Client: The target is a ubiquitin-like domain-containing protein from Myrtoideae: MAAPITSIGTERIDVRVRGQDDRILYFKINRTARLSRLFNIYCERRQLDVQTVQFLYEGNRITGNQTPQALGLEDGAELCAFVHQTGGGRQQHGHPISR

The starting design is an antibody Fv: VH: QVQLVQSGAEVKKPGSSVKVSCKASGGSFSSYVIGWVRQAPGQGLEWVGSVFPAFGITNYARKFQGRVTITADKSSNIAYMELTSLRFEDTAVYYCARGHDDDNDDVAYMRHFRIDVWGQGTTVTVSS VL: QSALTQPPSASGSPGQSVTISCTGTYNDDGGISYMSWYQQHAGKVPKLMIFEDNKRHSGVPDRFSGSKSGNTASLTVSGLQAEDEADYYCSSDGDSPNGIVFGGGTKLTVL

Predicted structure:
């Protein structure tokens, strides 16, 4: 009954990712794994460029360097994937005066 | 070492219902997709539907919408498939099946599961 | 609609190679579809042979191989043996989210 091996079996949680089209992908993820691993698999399966996708948890933006543990994700957590425009940042349109 | 043990054969009349059970031993349903696949005599495999007990989500093949109900009891490790308004063409062997999970992966994608554990099958015969 | 088409039969002599095709008429539009292959001997439950297009399930001899190009998956059985006589089914994602579709099956006969 020593629990050190349970860190693998008990450290994984079920997480689902809902896209804008309401399609849902289901994952198991270790609480200590970086979310970038999940985001990359999601985008590969959906044929999306991961750099164009924002991920949200409870309406808040989350990033690939975070973990389920750091975010306090619990079993059954739902993430949302949102394809965003890559910012229309202006490049040489006008010369900023200062600042 | 997971085994899926299904309930016994059933003979039913047209218009009636059947409920087939599937019990997992040596493992758990809690984080797996449990599917139901049938095979009519001399015919191929046909997906009926599935349940994902961790999320309480079911999916049914369009052909069975409105006639099938699939449930799971996580505490007892028993899944059920109920098919109503039985017709002669529902005569088949009904299999429950569980998708594979490799516990060594930090992240596992569950949608494209591989079915590596099958129940022994339950023969349902619909005759008048 | 999602459909997987297999030839109804295939045959070969012992020692030969046989390839069974599985063609999707309509691709899923929700992502990359992985193909699996199942073997079923008469009166037995299906057995997983190949998953994720080309990966062998544990215990499957290396004379069974899978591939996929475009909408067509292939199962190749090399060094054909008498015990390879069985029905073979491809499978992939179906129309419904998290659904599965099976091909119609191919009866492989060893001559």
């Amino acid at each position: 009954m020593a629990a050190p091996i349970t860190s693998i079996g008990t450290e994984r949680i079920d997480v689902r990712v809902r896209g804008q089209d309401d399609r849902i992908l289901y994952f198991k993820i270790n609480r200590t794994a970086r979310l970038s691993r999940l985001f990359n698999i999601y985008c590969e399966r959906r044929q999306l460029d991961v750099q164009t996708v924002q991920f949200l948890y409870e309406g808040n933006r989350i990033t690939g360097n975070q973990t389920p543990q750091a975010l306090g994700l619990e079993d059954g957590a739902e993430l949302c994937a949102f394809v965003h425009q890559t910012g229309g940042g202006r490049q040489q349109h006008g010369h900023p005066i200062s600042r | 070492q997971v085994q899926l043990v299904q309930s016994g054969a059933e003979v039913k009349k047209p218009g009636s219902s059947v409920k087939v059970s599937c019990k997992a031993s040596g493992g758990s349903f809690s984080s797996y997709v449990i599917g139901w696949v049938r095979q009519a005599p001399g015919q191929g495999l046909e997906w009926v539907g599935s349940v994902f007990p961790a999320f309480g989500i079911t999916n049914y093949a369009r052909k069975f919408q409105g006639r099938v109900t699939i449930t799971a009891d996580k505490s007892s490790n028993i899944a059920y498939m109920e098919l109503t308004s039985l017709r002669f063409e529902d005569t088949a062997v009904y299999y429950c099946a569980r998708g594979h999970d490799d516990d060594n992966d930090d992240v596992a994608y569950m949608r494209h599961f591989r079915i590596d554990v099958w129940g022994q099958g339950t023969t349902v015969t619909v005759s008048s | 609609q999602s459909a997987l088409t297999q030839p109804p039969s295939a045959s070969g002599s012992p020692g030969q190679s046989v390839t069974i095709s599985c063609t999707g008429t309509y691709n899923d539009d929700g992502g990359i579809s992985y193909m699996s292959w199942y073997q079923q001997h008469a009166g037995k439950v299906p057995k997983l042979m190949i998953f994720e297009d080309n990966k062998r399930h544990s215990g499957v001899p290396d004379r069974f191989s899978g591939s996929k190009s475009g909408n067509t998956a292939s199962l190749t059985v090399s060094g054909l043996q008498a015990e390879d006589e069985a029905d073979y089914y491809c499978s992939s994602d179906g129309d419904s989210p998290n659904g599965i579709v099976f091909g119609g099956g191919t009866k492989l006969t060893v001559l």

How does it sit?

Consultant: The structures and binding changes here are all predictions, not measurements. Numbering is sequential along each chain; binder residues carry HC (heavy chain) or LC (light chain), and unprefixed residues are the target's. CDR-H3 pairs its backbone with the strand around Tyr26 and Lys28, and its aspartates meet Arg12 and Arg37. CDR-H2 covers Asp14 and Tyr26, while CDR-L1 reaches Arg23 and Arg45.

Client: Take HC Phe52→Arg + HC Asp103→Phe + HC Tyr109→Met. The originals touch, respectively, Tyr26; Arg12; and Leu25, Phe27 and Arg45. Does predicted binding weaken or strengthen?

Consultant: It weakens greatly, and no reliable pose emerges. Removing two aromatic rings and a salt bridge together may be too much.

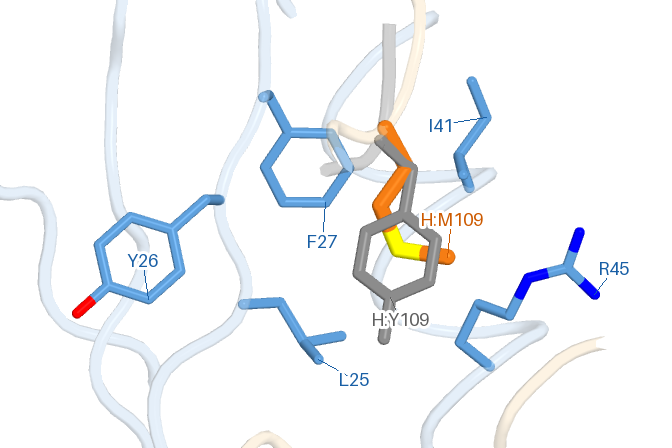
HC Tyr109→Met near Leu25, Phe27 and Arg45, with the old side chain gray, the new one orange and the target blue. Only one of the repeated predictions is pictured each time, with dashes for its possible hydrogen bonds; a bond that most other predictions lack is treated as absent in the text.

Client: In HC Ala54→Thr + HC Phe55→Ile + HC Asp106→Glu, the alanine touches Asp14, the phenylalanine spans Asp14, Val15, Arg16, Tyr26 and Gly76, and the aspartate pairs with Arg37. How does this variant fare?

Consultant: Worse, by prediction. The threonine hydrogen-bonds to Asp14 and the glutamate keeps the salt bridge, but the isoleucine reaches only Tyr26. That shrunken footprint is a plausible cause.

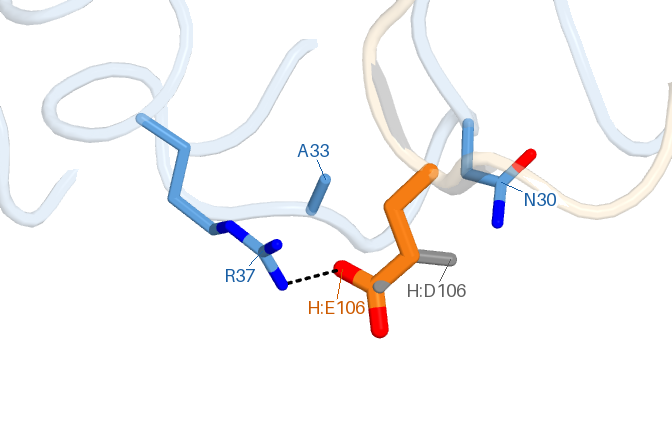
HC Asp106→Glu beside Asn30, Ala33 and Arg37.

Client: HC Phe52→Val + HC Ala54→Ser + HC Asp102→Thr alters contacts with Tyr26, Asp14 and Arg12, respectively. Does modelled binding survive intact?

Consultant: No, it weakens, and the placement is uncertain. Valine may be too short to cover Tyr26, though no substitution is isolated.

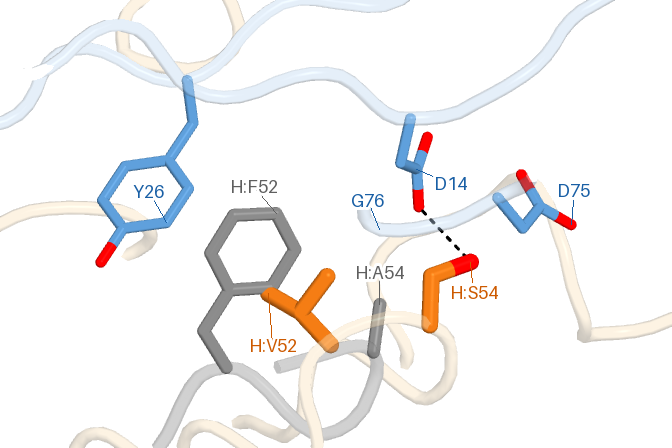
HC Ala54→Ser + HC Phe52→Val near Asp14 and Tyr26.

Client: Consider HC Ser31→Arg. The serine hydrogen-bonds to Asp14 and Lys28. Does this raise, lower or preserve predicted binding?

Consultant: Lowers it. The arginine gains salt bridges to Asp14 and Asp75 but brings positive charge close to Lys28, which loses its bridge to HC Asp101. Repulsion and the disturbance of other contacts probably outweigh the gains.

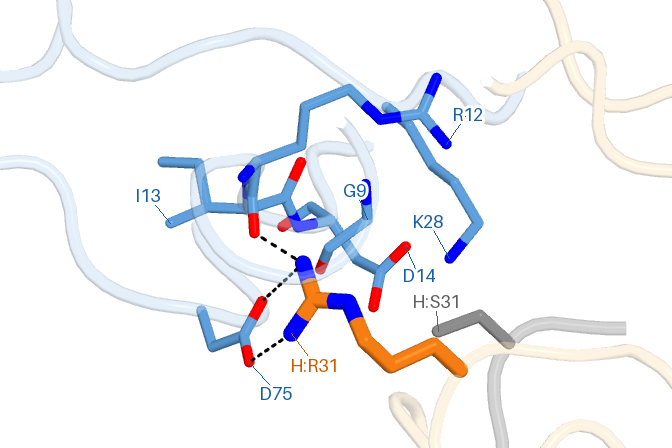
HC Ser31→Arg among Arg12, Asp14, Lys28 and Asp75.

Client: HC Asp101 forms salt bridges with Arg12 and Lys28. Does HC Asp101→Val weaken or strengthen computed binding?

Consultant: Neither; it's about steady, so the starting design stays. The valine makes no lasting contact, but the pose shifts and neighboring loop residues gain hydrogen bonds to Asn30 and Arg37, perhaps compensating.

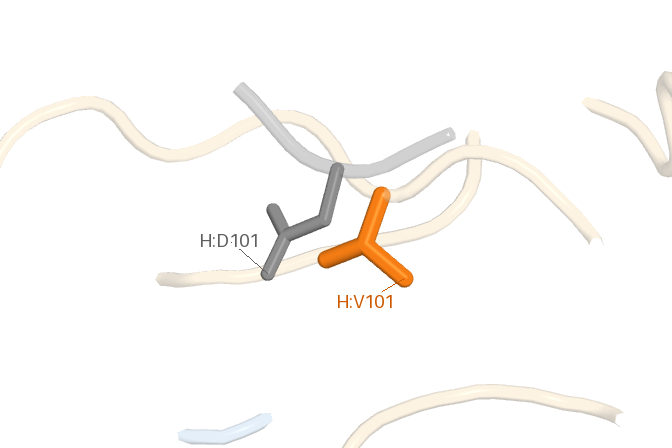
HC Asp101→Val, with the old binder overlaid on the new pose.

Client: How does HC Asp106→Arg + HC Tyr109→Phe + LC Ile32→Leu compare with the best design so far? The aspartate pairs with Arg37, and the other two lie against Arg45.

Consultant: It is predicted to fare far worse, with no dependable pose. Putting arginine opposite Arg37 could turn attraction into repulsion.

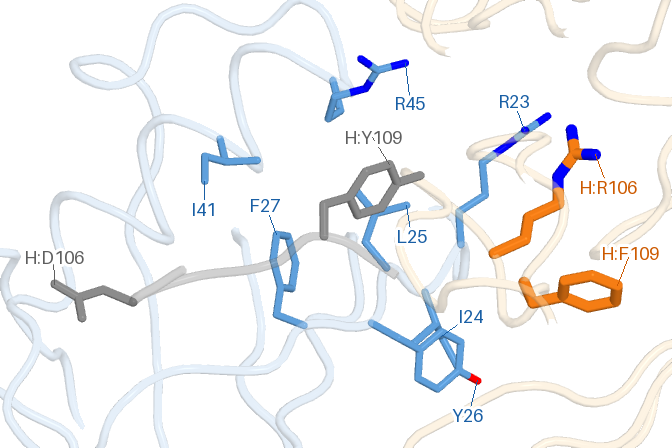
HC Asp106→Arg + HC Tyr109→Phe overlaid on the earlier pose, with Leu25, Phe27 and Arg45.

Client: Take HC Ser31→His + HC Phe55→Lys + HC Met110→Asp. The first two originals contact Asp14, and the methionine lies along Tyr26, Phe27 and Lys28. Does predicted binding hold up?

Consultant: No, it falls sharply, and the pose is unresolved. Two hydrophobic side chains become charged, which likely suits the Tyr26 surface poorly.

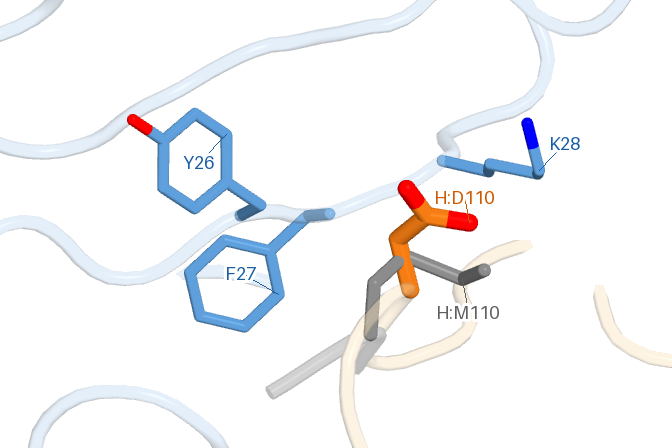
HC Met110→Asp beside Tyr26, Phe27 and Lys28.

Client: Consider HC Ala108→Gly + HC Tyr109→Arg + LC Tyr34→Phe. The alanine's backbone bonds to Lys28, and both tyrosines touch Arg45. What happens to modelled binding?

Consultant: It drops steeply, leaving no trustworthy pose. Arginine may repel Arg45, glycine may loosen the strand pairing, and phenylalanine lacks the hydroxyl for a hydrogen bond.

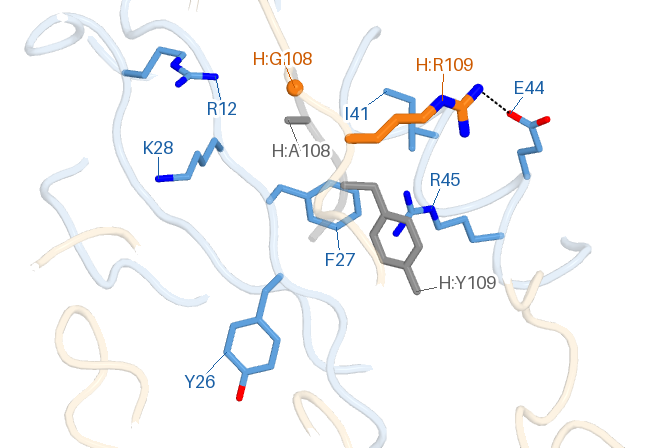
HC Tyr109→Arg + HC Ala108→Gly near Phe27, Lys28 and Arg45.

Client: HC Phe52→Met + HC Asp101→Trp + HC Asp106→Tyr replaces a ring against Tyr26 and acids paired with Arg12, Lys28 and Arg37. Is predicted binding weaker or stronger?

Consultant: Much weaker, without a clear placement. HC Asp101 can be spared on its own, so I suspect the added bulk or the other lost contacts.

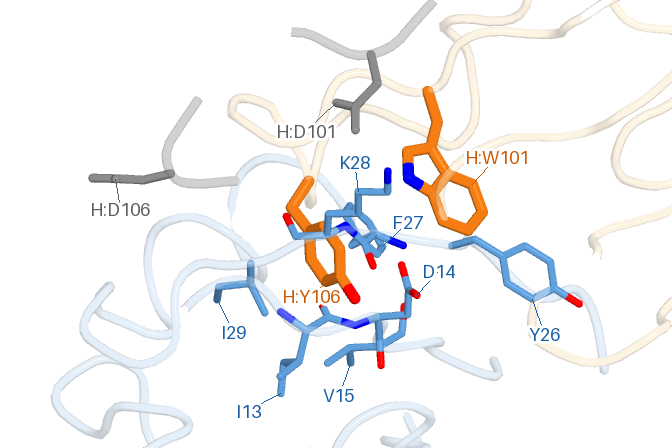
HC Asp106→Tyr + HC Asp101→Trp overlaid on the earlier pose, with Asp14, Tyr26 and Lys28.

Client: How does HC Tyr109→Asp fare? The tyrosine rests against Leu25, Phe27 and Arg45.

Consultant: Better, by prediction, and it becomes the best design so far. The aspartate still touches Phe27 and forms a salt bridge with Arg45, as LC Asp93 now does too. Complementing that arginine's charge apparently outweighs losing the ring and the hydrogen bond from LC Tyr34.

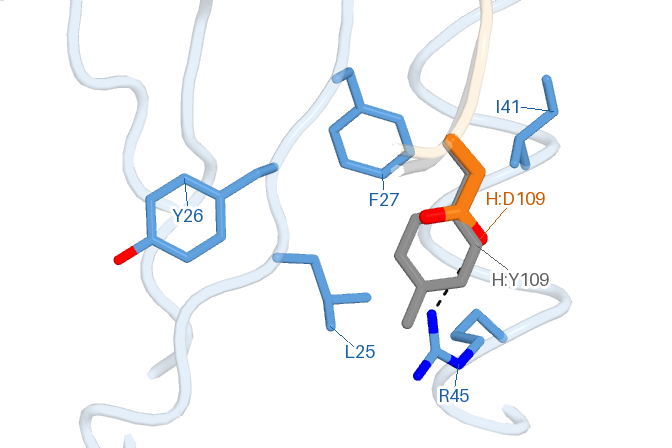
HC Tyr109→Asp beside Leu25, Phe27 and Arg45.

Client: On that design, take HC Ser31→Tyr + HC Asp102→Leu + LC Asp93→Pro. The originals bond to Lys28, graze Arg12 and pair with Arg45, respectively. Does computed binding survive?

Consultant: No, it weakens severely, and no convincing pose remains. Two acids disappear from a basic surface, and tyrosine may crowd the serine's site.

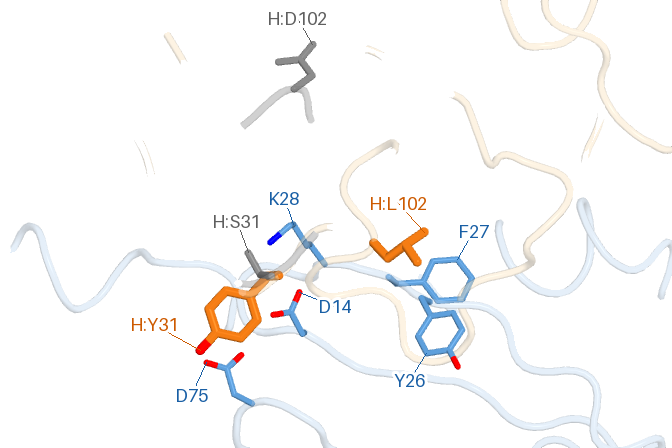
HC Ser31→Tyr + HC Asp102→Leu overlaid on the earlier pose, with Asp14, Tyr26 and Lys28.

Client: Consider HC Ser31→Val + HC Phe55→Asp + HC Phe113→Leu. The serine bonds to Lys28, HC Phe55 covers the patch around Asp14, and HC Phe113 brushes Arg45. Does predicted binding rise, fall or hold?

Consultant: It falls a long way, with the pose in doubt. An acid beside Asp14, replacing a broad ring contact, is one likely problem.

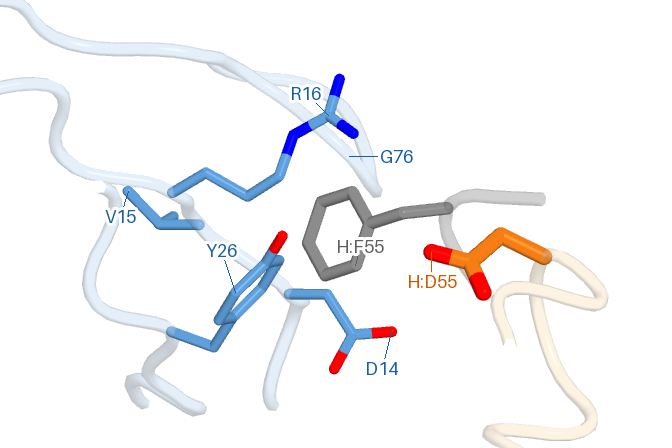
HC Phe55→Asp near Asp14, Arg16 and Tyr26.

Client: In LC Ile32→Pro + LC Ser96→Leu + LC Ile100→Arg, only LC Ile32 has steady contacts, touching Gln47 and sharing a backbone hydrogen bond with Arg45. Does modelled binding weaken or strengthen?

Consultant: It strengthens, and all three carry forward. The proline just grazes Glu44, and the other two make no lasting contact. HC Asp106 settles against Arg37, but LC Asp93 loses its salt bridge. The contacts don't explain the gain.

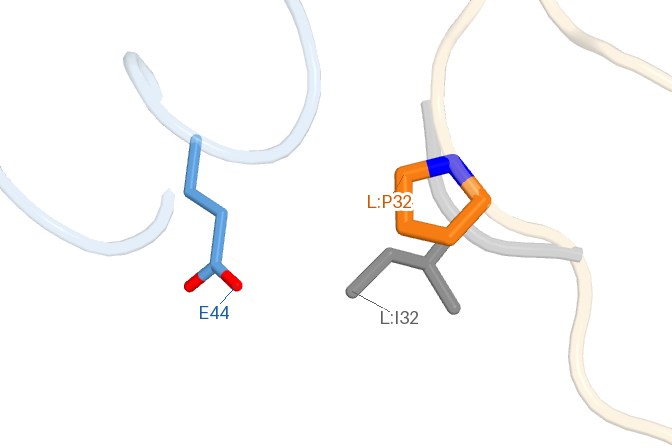
LC Ile32→Pro near Glu44, with the old binder overlaid on the new pose.

Client: How does HC Asp101→Val + HC Arg111→Lys + LC Gly31→Tyr compare? The aspartate pairs with Arg12 and touches Lys28, the arginine sits against Arg45, and the glycine barely reaches Arg45.

Consultant: It is predicted to fare better and becomes the best design so far. The valine touches Lys28, the lysine keeps positive charge near Arg45, and both the tyrosine and HC Asp109 now pack against Arg45. Fuller coverage of that arginine may help, though the credit can't be divided.

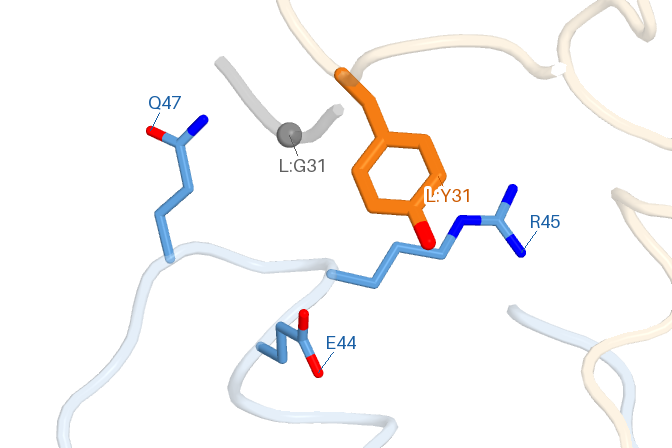
LC Gly31→Tyr beside Glu44, Arg45 and Gln47.

Client: Take HC Val107→Asp + HC Ala108→Lys + HC Lys111→Tyr. The valine nestles among Ile29, Arg37, Leu38 and Ile41, the alanine's backbone bonds to Lys28, and the lysine touches Arg45. Does predicted binding stay intact?

Consultant: No, it weakens greatly and the pose shifts. The aspartate ends up near like-charged Glu44, the new lysine grazes Arg12, and the tyrosine moves onto the Tyr26 strand. Losing the hydrophobic anchor probably helps displace the loop.

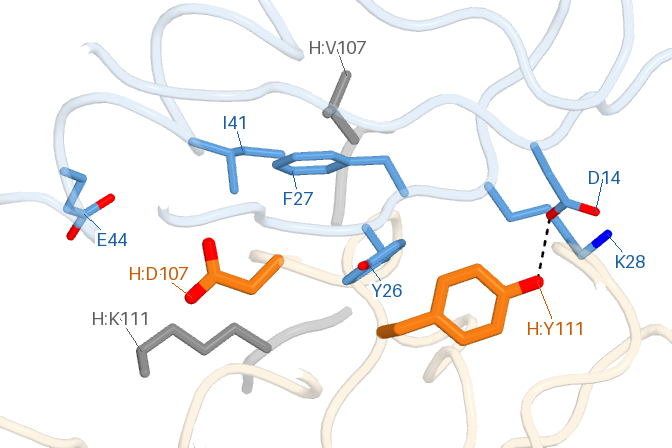
HC Val107→Asp + HC Lys111→Tyr with Tyr26, Ile41 and Glu44, the old binder overlaid on the new pose.

Client: Consider HC Asp103→Asn + HC Asp106→Gly + HC Ala108→Phe. The acids pair with Arg12 and Arg37, and the alanine bonds to Lys28. Where does computed binding go?

Consultant: Far down. The phenylalanine lies against Arg12 and Lys28, but both salt bridges vanish, and the shifted pose pulls HC Phe52 off Tyr26. Backbone bonds to Lys28 and Asn30 persist, which suggests they are not enough alone.

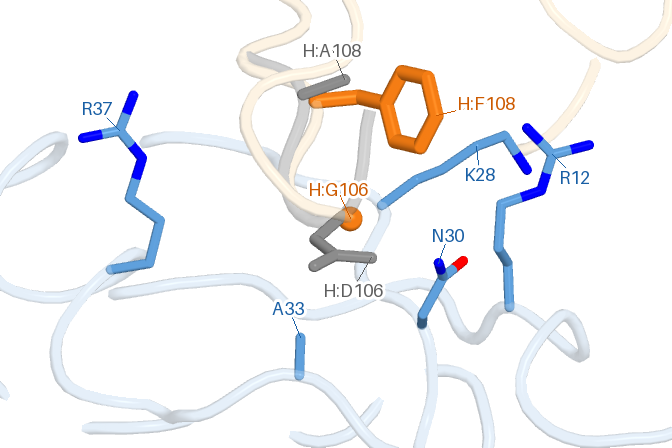
HC Asp106→Gly + HC Ala108→Phe near Arg12, Lys28, Asn30 and Arg37.

Client: In HC Asp102→Tyr + HC Asp105→Glu + HC Asp109→Gly, the first two originals hydrogen-bond to Arg12 and the third pairs with Arg45. Does predicted binding weaken or strengthen?

Consultant: It weakens sharply, with no settled pose. Removing the acid that helped at Arg45 is a likely contributor.

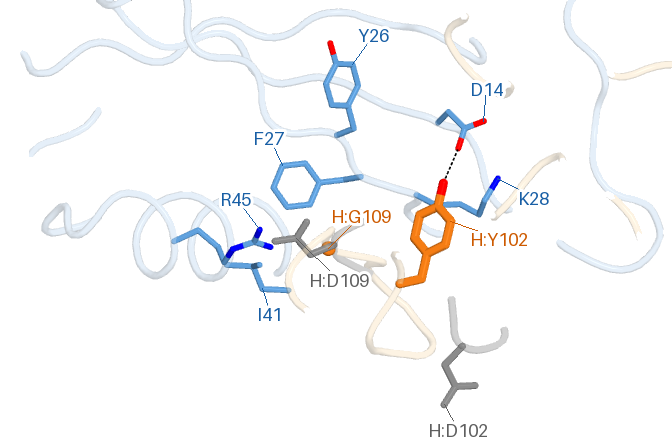
HC Asp109→Gly + HC Asp102→Tyr with Phe27, Lys28 and Arg45.

Client: HC Asn104 has no steady target contact. How does HC Asn104→Gly fare?

Consultant: About equally in the prediction, and it isn't kept. The glycine also makes no lasting contact, which may explain the tolerance. Nearby, HC Val107 gains Phe27 while HC Asp105 loses its bond to Arg12.

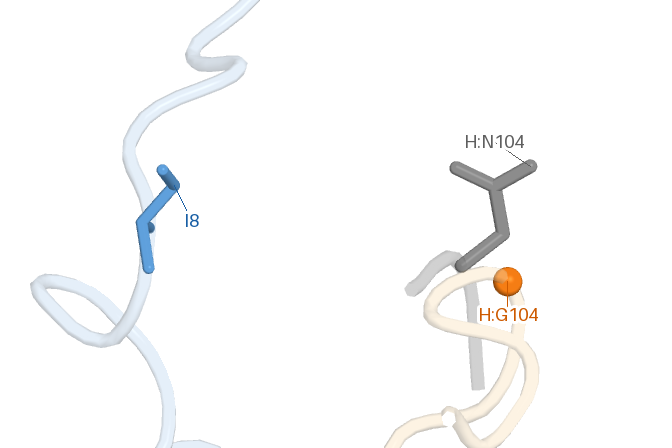
HC Asn104→Gly near Ile8.

Client: Which design is best overall?

Consultant: The one with HC Asp101→Val + HC Tyr109→Asp + HC Arg111→Lys + LC Gly31→Tyr + LC Ile32→Pro + LC Ser96→Leu + LC Ile100→Arg. It is predicted to bind far better than the start, with a confidently modelled interface.

Its sequence is: VH: QVQLVQSGAEVKKPGSSVKVSCKASGGSFSSYVIGWVRQAPGQGLEWVGSVFPAFGITNYARKFQGRVTITADKSSNIAYMELTSLRFEDTAVYYCARGHVDDNDDVADMKHFRIDVWGQGTTVTVSS VL: QSALTQPPSASGSPGQSVTISCTGTYNDDGYPSYMSWYQQHAGKVPKLMIFEDNKRHSGVPDRFSGSKSGNTASLTVSGLQAEDEADYYCSSDGDLPNGRVFGGGTKLTVL

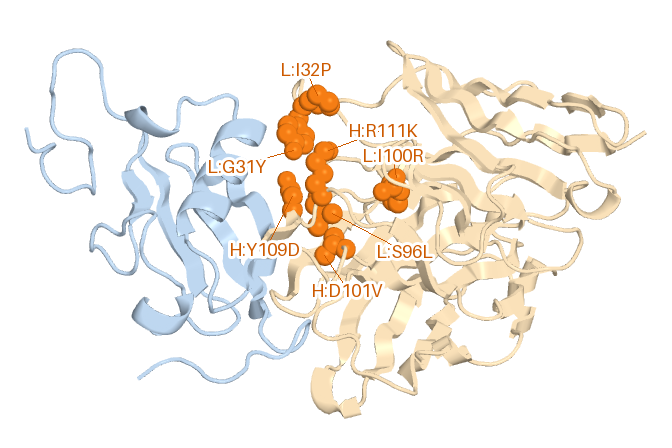
The whole final complex, target pale blue and binder pale orange, with side chains that differ from the start as orange spheres.

Client: What does this target want from a binder?

Consultant: The predictions favor an acidic loop with hydrophobic anchors. HC Ala108, HC Met110 and HC Asp106 pair their backbones with Lys28, Tyr26 and Asn30. Acids meet the arginines: HC Asp103 at Arg12, HC Asp106 at Arg37, HC Asp109 at Arg45, and LC Asp95 at Arg23 and Arg45. LC Tyr31 adds a ring against Arg45. HC Val107 fills the patch by Leu38 and Ile41, while HC Phe52, HC Phe55 and HC Met110 cover Tyr26. Small, polar HC Ser31 suits the space between Asp14 and Lys28.

HC positions 101 and 104 tolerate some change. The predictions disfavor arginine beside Lys28 and, less certainly because those substitutions come in groups, charging the hydrophobic anchors, shrinking the CDR-H2 rings or removing the acids that face Arg12, Arg37 and Arg45.